Engineer: The target is UPF0102 protein A2927_01470, from the Patescibacteria group: MSYKQEIGNLGEKLAQKFLISKGYRVLETNFKIRGGEVDLVCRKGKLLVFAEVKTRTNQNFGYPEESFDFKKRQRFQKAVLRYLLRSRYQSPWQVDLISIEIDKIAKKAKLRHYQAVEL

The starting minibinder has 90 residues: EFKVKFSKEPPDDDDKDKYYFSFFFEAIKYLIRNGDKELLKYLERLLEAKSEEEYYEIIKEALKNKKLREKLKKNRALRAIIDKFDAYFN

In silico complex, binder last:
């Protein structure tokens, strides 16, 4: 398992624990459809939440994040569109961003939860 | 075991992705409620864009479509996003 894969998996696990502690029910992890994916699908009451989890460390790794962010965001958009069209879901739903900064050496993480991604 | 600190700090504001990300999801909300085959075609084109530049150009094309633009602007949330988009790209 690559270092990038380890950090991403840790970030998703931390995001899940955080959401559960805040009263969310996690419905799906790493939900995939043809050409689309969502890191987390969860619910709080009737509110359906599609969450993207962004994980980074204090160290500079590899390629610029923006190019991978666009493709990942596009796949996220596809998964959300297809899910809602198929189900014709009309109860409240929103898109969240969970940003996690991990210090693997200190074994600490800083988590920010941005609800209903703003304009 | 990791110690997790929760923060309410806002995200970085230097990200134009907010505008097109918001347009897409508000357009989905509109589509589910009202139906619109033309809007759906634009959304599907956005999913097939190969770059951020192409993505923005497709949104600009959709907003130059006078009939579609007028329908979308009747929705308060979409009108606000469209106005911000105009300010950014003009």

How does it sit?

Analyst: Every structure and outcome here is a computed prediction, not a measurement. The binder's strand pairs with the target's backbone at Lys107, Ala109 and Leu111. Its first helix lays Phe21, Phe24, Phe25 and Ile28 across a largely hydrophobic target patch that includes Phe76, Gln77, Leu81 and Trp93. Its next two helices meet target Gln74 and Phe70.

Engineer: What happens when the binder has tryptophan in place of both Val4 and Lys50, and leucine in place of Tyr55?

Analyst: A large predicted loss, so the start remains the running best. Val4 rested on target Leu14, and Tyr55 hydrogen-bonded to target Gln77. Crowding the strand or losing that bond could hurt, but the variant cannot be placed reliably.

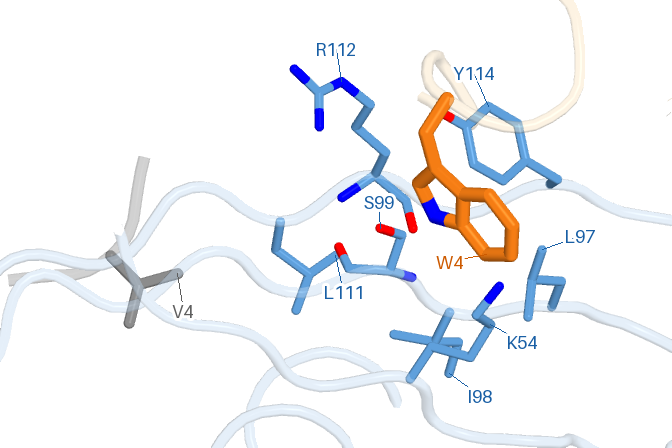
Tryptophan (orange) in place of Val4 (gray), laid onto the earlier pose near target Leu97, Leu111 and Tyr114 (blue). Here and below, any dashes link polar atoms that lie close in one sampled model; the text goes by what most predictions agree on, which may be fewer bonds.

Engineer: And leucine in place of Pro11?

Analyst: No real predicted change, so it is not kept. Leucine retains this loop's contact with target Tyr114 and adds Glu65 and Val117, while binder Val4 leaves target Leu14, perhaps offsetting that.

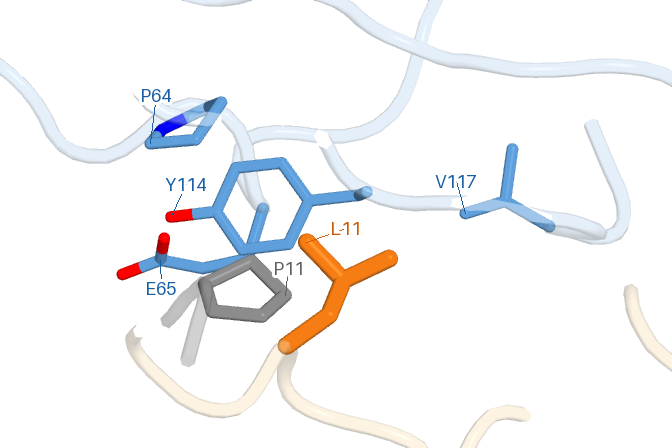
Leucine in place of Pro11, with target Glu65, Tyr114 and Val117.

Engineer: What about glutamine in place of Ser22, tryptophan in place of Phe24 and methionine in place of Ile81?

Analyst: The predicted loss is large, with no dependable pose. Phe24 lay against target Gln77 and Leu81, where tryptophan may be too bulky. The other two had little or no target contact, but their swaps could contribute.

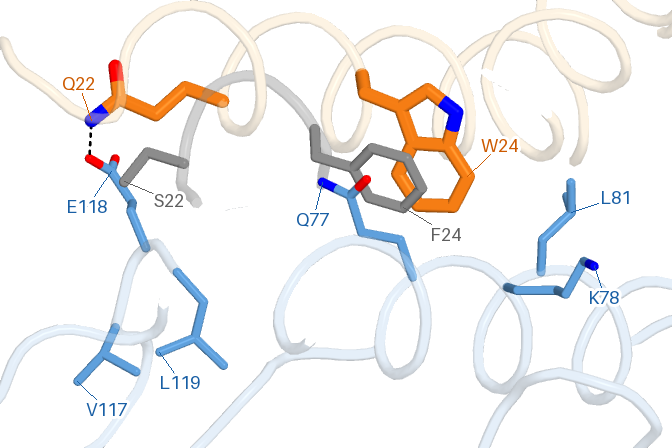
Tryptophan in place of Phe24 and glutamine in place of Ser22, with target Gln77, Leu81 and Glu118.

Engineer: Asparagine in place of Lys18, proline in place of Phe25 and threonine in place of Leu47?

Analyst: Predicted binding holds about level, and the running best stands. Proline keeps target Trp93 and reaches Leu119 but gives up Phe76, Gln77, Val80 and Val95. Binder Glu48 gains a salt bridge to target Lys78, yet the contacts hardly explain why a helix tolerates proline here.

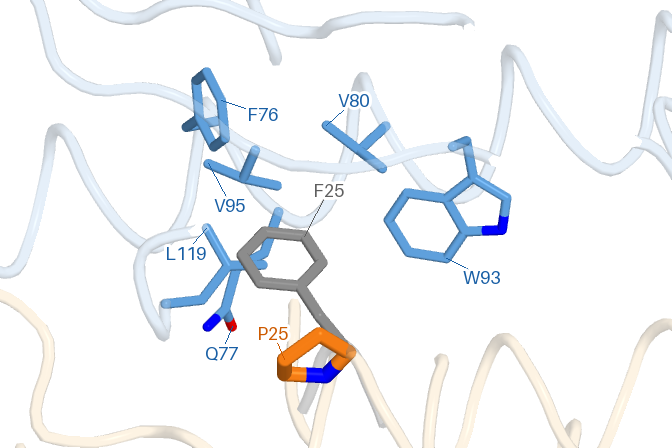
Proline in place of Phe25, with target Phe76, Trp93 and Leu119.

Engineer: How does glutamine in place of Ala49 fare?

Analyst: It brings a predicted loss. The loop's backbone hydrogen bond to target Gln74 disappears, and the binder sits differently, with glutamine grazing target Arg34. The longer side chain may not fit the original arrangement.

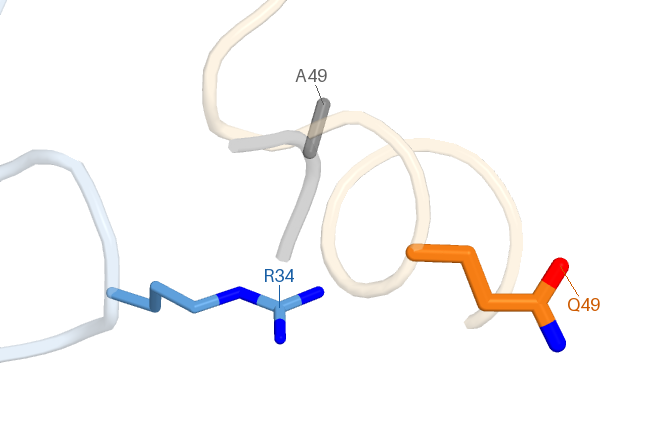
Glutamine in place of Ala49 near target Arg34, with the old binder laid onto the new pose.

Engineer: Methionine in place of Glu9, asparagine in place of Pro10 and arginine in place of Glu48?

Analyst: Essentially no predicted change, and none is kept. Glu9's salt bridges to target Lys110 and Arg112 give way to methionine lying against Arg112 and Tyr114, possibly an even trade.

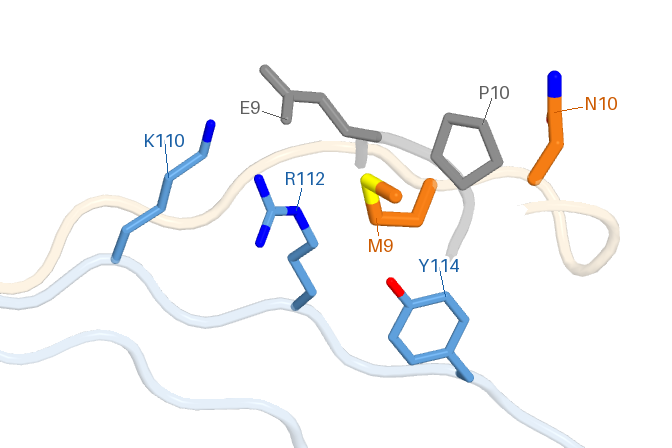
Methionine in place of Glu9 and asparagine in place of Pro10, with target Lys110, Arg112 and Tyr114.

Engineer: What does asparagine in place of Ile28 do?

Analyst: It causes a large predicted loss, leaving no trustworthy pose. Isoleucine nestled against target Leu81 and Trp93. A polar amide there would probably shed water without finding hydrogen-bond partners.

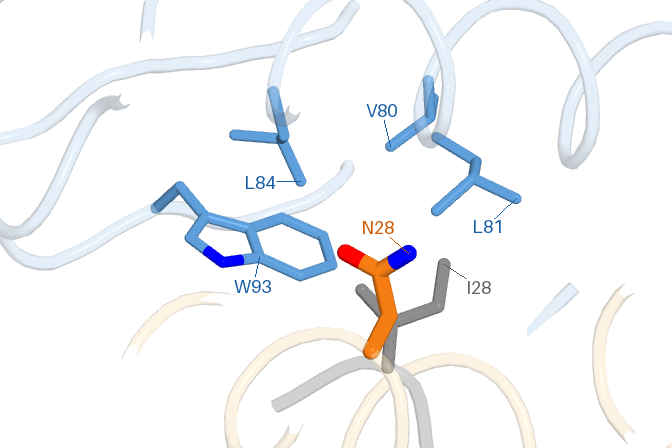
Asparagine in place of Ile28, with target Leu81 and Trp93.

Engineer: And leucine in place of Ser22?

Analyst: A predicted loss. Serine only brushed target Glu118 and Leu119, whereas leucine settles on Val117. Elsewhere, binder Glu9 loses its salt bridge to target Lys110, which may outweigh the new contact.

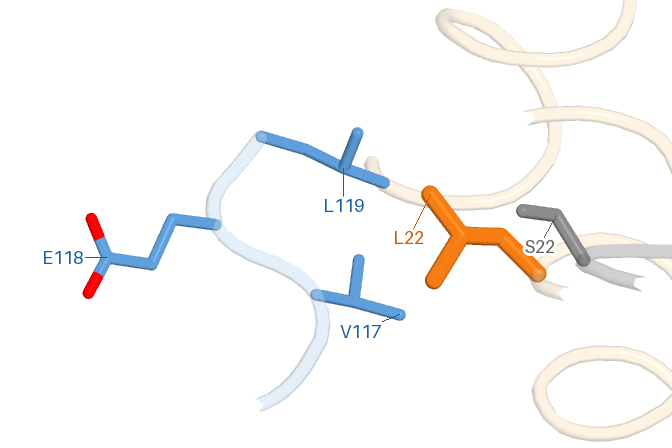
Leucine in place of Ser22, with target Val117, Glu118 and Leu119.

Engineer: Arginine in place of both Lys5 and Lys50, with tyrosine in place of Phe21?

Analyst: That variant shows a predicted loss. Arg5 preserves the strand pairing but brings its positive charge near target Lys110. Tyr21 trades target Phe76 for Arg73, and binder Ile32 leaves target Leu84. Repulsion or poorer packing could be responsible.

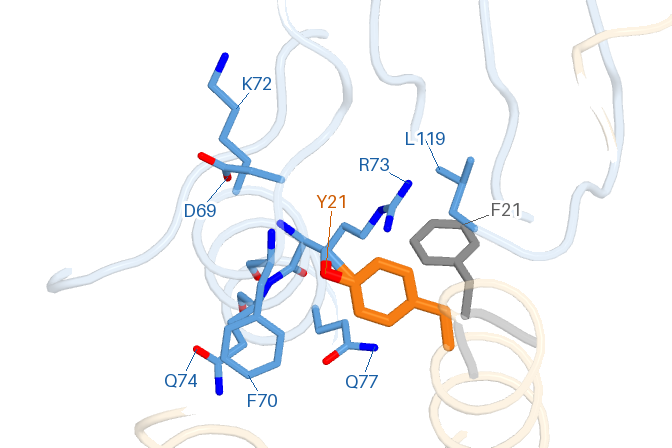
Tyrosine in place of Phe21, with target Arg73 and Gln77.

Engineer: What about tyrosine in place of Phe6?

Analyst: The prediction barely moves, so phenylalanine stays. Either ring reaches from the strand to target Phe18 and Leu111, and tyrosine's extra contact with target His113 seems to add little.

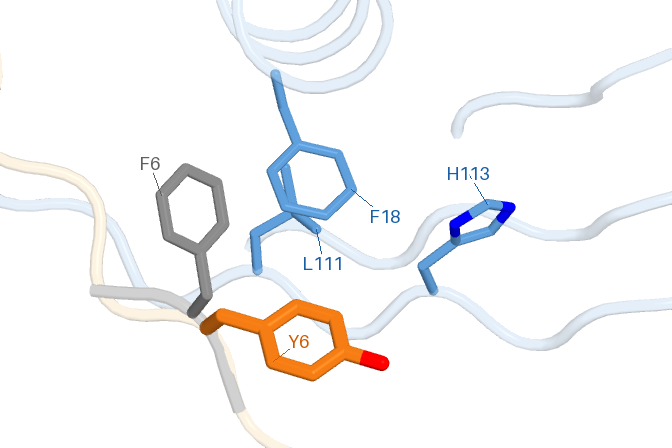
Tyrosine in place of Phe6, with target Phe18, Leu111 and His113.

Engineer: Glutamate in place of both Lys5 and Leu47, plus leucine in place of Ser22?

Analyst: Together they give a large predicted loss. The strand still pairs, and Glu47 exchanges packing against target Gln77 for a salt bridge to Arg82. Binder Glu9 again loses target Lys110. Leu22 was unfavorable alone, and the glutamates plausibly deepen the loss despite new salt bridges.

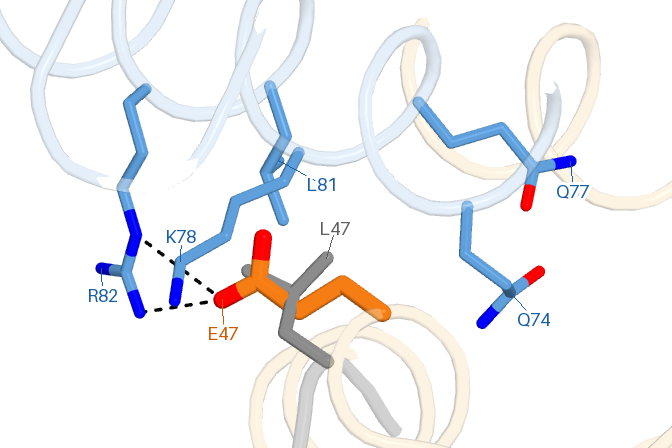
Glutamate in place of Leu47, with target Gln77, Lys78 and Arg82.

Engineer: Methionine in place of Glu52?

Analyst: The result is a predicted loss. Both side chains reach from the third helix to target Phe70, so local contacts don't explain it, though binder Glu9's salt bridge to target Lys110 goes.

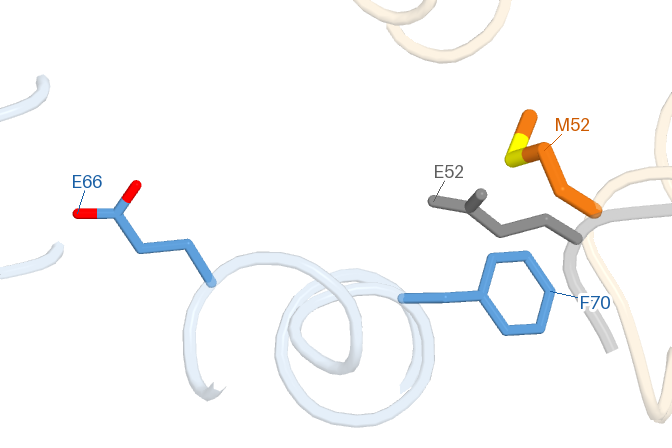
Methionine in place of Glu52, with target Glu66 and Phe70.

Engineer: How about serine in place of Glu9, glycine in place of Phe24 and tyrosine in place of Leu40?

Analyst: A predicted loss. Serine forfeits the salt bridges to target Lys110 and Arg112, and glycine removes the ring covering target Gln77 and Leu81. Binder Leu43 and Leu47 now meet that leucine, apparently without compensating fully.

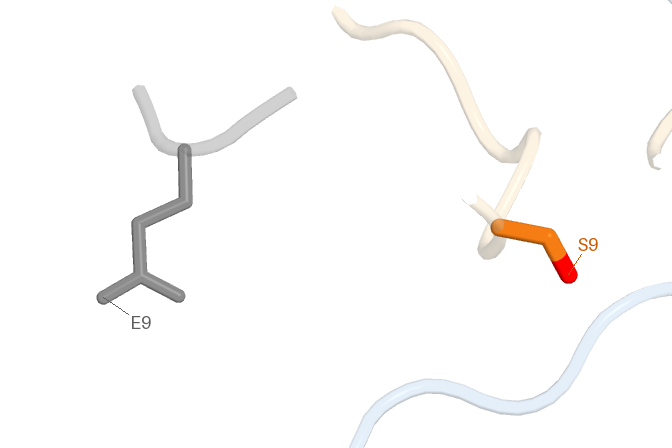
Serine in place of Glu9, with the old binder laid onto the new pose.

Engineer: And isoleucine in place of Leu47?

Analyst: It is a predicted tie, and leucine stays. The similar side chain keeps target Gln74, Gln77 and Lys78 and adds Leu81, while binder Val4 slips off target Leu14.

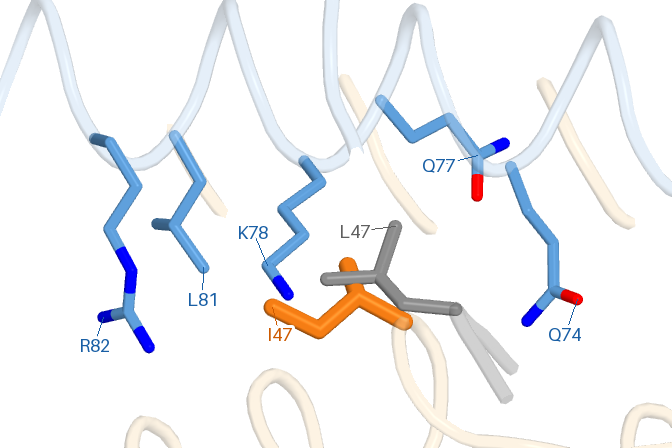
Isoleucine in place of Leu47, with target Gln74, Gln77, Lys78 and Leu81.

Engineer: Threonine in place of Lys3, glutamate in place of Lys18 and phenylalanine in place of Tyr55?

Analyst: A large predicted loss follows, with no reliable pose. Phenylalanine lacks the hydroxyl for bonding to target Gln77, and Glu18 could repel target Glu118. Lys3 belonged to the paired strand, so any of the swaps might matter.

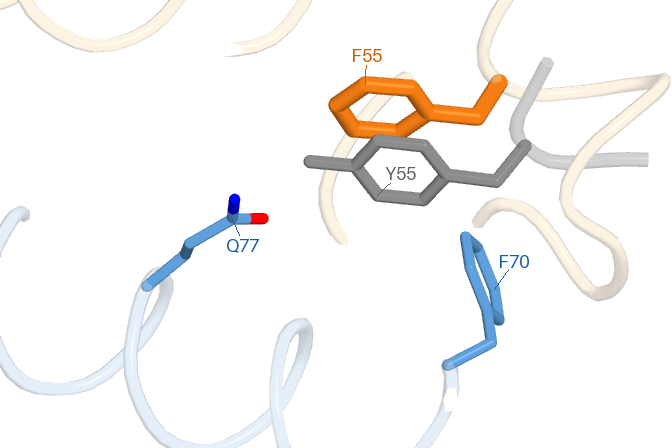
Phenylalanine in place of Tyr55, with target Phe70 and Gln77.

Engineer: What does arginine in place of Lys29 do?

Analyst: It gives a predicted gain and becomes the running best. Lysine already leaned on target Trp93. Arginine keeps that contact and hydrogen-bonds to the same residue's backbone, probably anchoring the first helix more firmly.

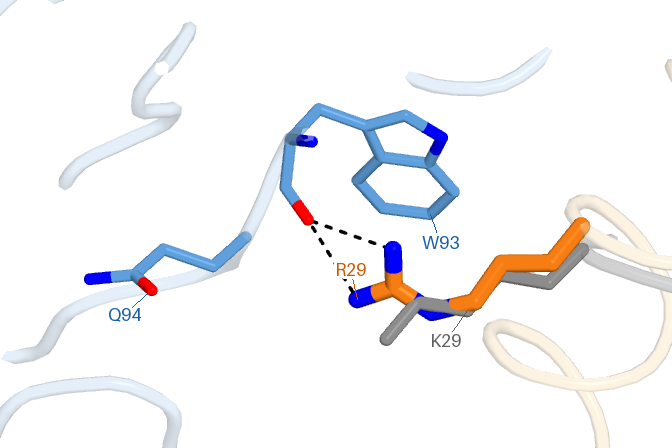
Arginine in place of Lys29, with target Trp93 and Gln94.

Engineer: On that design, glutamate in place of Phe6, proline in place of Glu9 and valine in place of Ile28?

Analyst: A predicted gain, and all three join the running best. Glu6 still touches target Phe18 and trades Leu111 for a salt bridge with Lys22. Glu9 only skimmed target Lys110 in the Arg29 design, whereas Pro9 and binder Pro10 now rest on target Tyr114. Val28 keeps the hydrophobic contact with target Leu81 and Trp93. No swap can be credited alone.

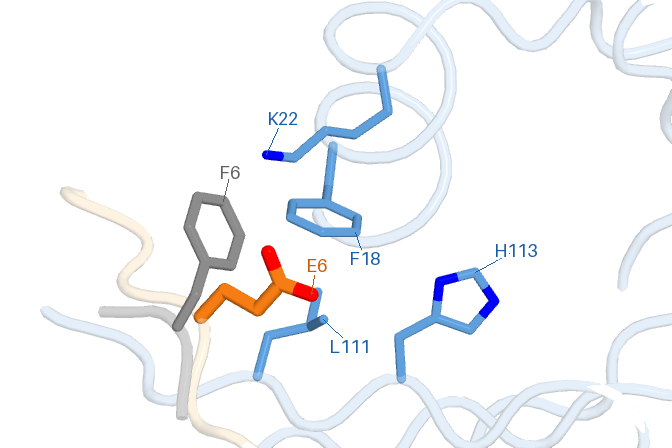
Glutamate in place of Phe6, with target Phe18 and Lys22.

Engineer: Glutamine in place of Glu1, leucine in place of Phe21 and aspartate in place of Glu52?

Analyst: These yield a predicted loss and are dropped. In the running best, Phe21 contacts target Phe70, Arg73, Gln77 and Leu119, but leucine merely grazes Glu118. The other positions keep their contacts, so the missing ring is the likeliest cause.

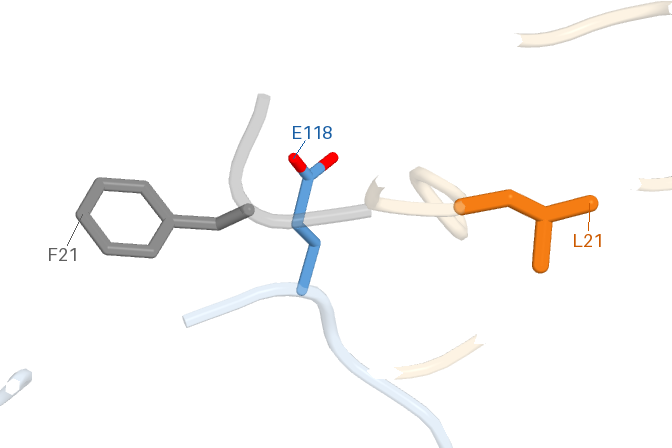
Leucine in place of Phe21 near target Glu118, with the old binder laid onto the new pose.

Engineer: Which design is best overall?

Analyst: The one carrying Glu6, Pro9, Val28 and Arg29, a large predicted gain over the start with a confidently modelled interface.

Its sequence is: EFKVKESKPPPDDDDKDKYYFSFFFEAVRYLIRNGDKELLKYLERLLEAKSEEEYYEIIKEALKNKKLREKLKKNRALRAIIDKFDAYFN

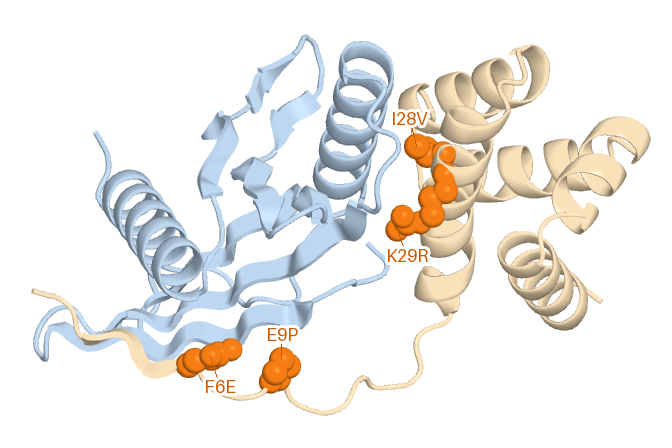
The final complex, with the target pale blue, the binder pale orange and the changed side chains as orange spheres.

Engineer: So what does this target want from a binder?

Analyst: The predictions favor a strand paired with target Lys107, Ala109 and Leu111, with binder Phe2 and Val4 covering target Leu14. On the first helix they favor phenylalanine at 21 and 24, a branched hydrophobic residue at 28, and arginine at 29 for target Trp93. Binder Phe25 makes broad contact, though one variant tolerates its replacement. Glutamate at 6 facing target Lys22 and proline at 9 on target Tyr114 are favored as a set with valine at 28. Further along, the predictions support Ala49 beside target Gln74, Glu52 near target Arg73 and probably Tyr55 bonding to target Gln77.

They argue against asparagine at binder position 28, leucine at 22, glutamine at 49 and methionine at 52. Less certainly, since those swaps came with others, they also disfavor tryptophan at 4 or 24 and losing the hydroxyl at 55.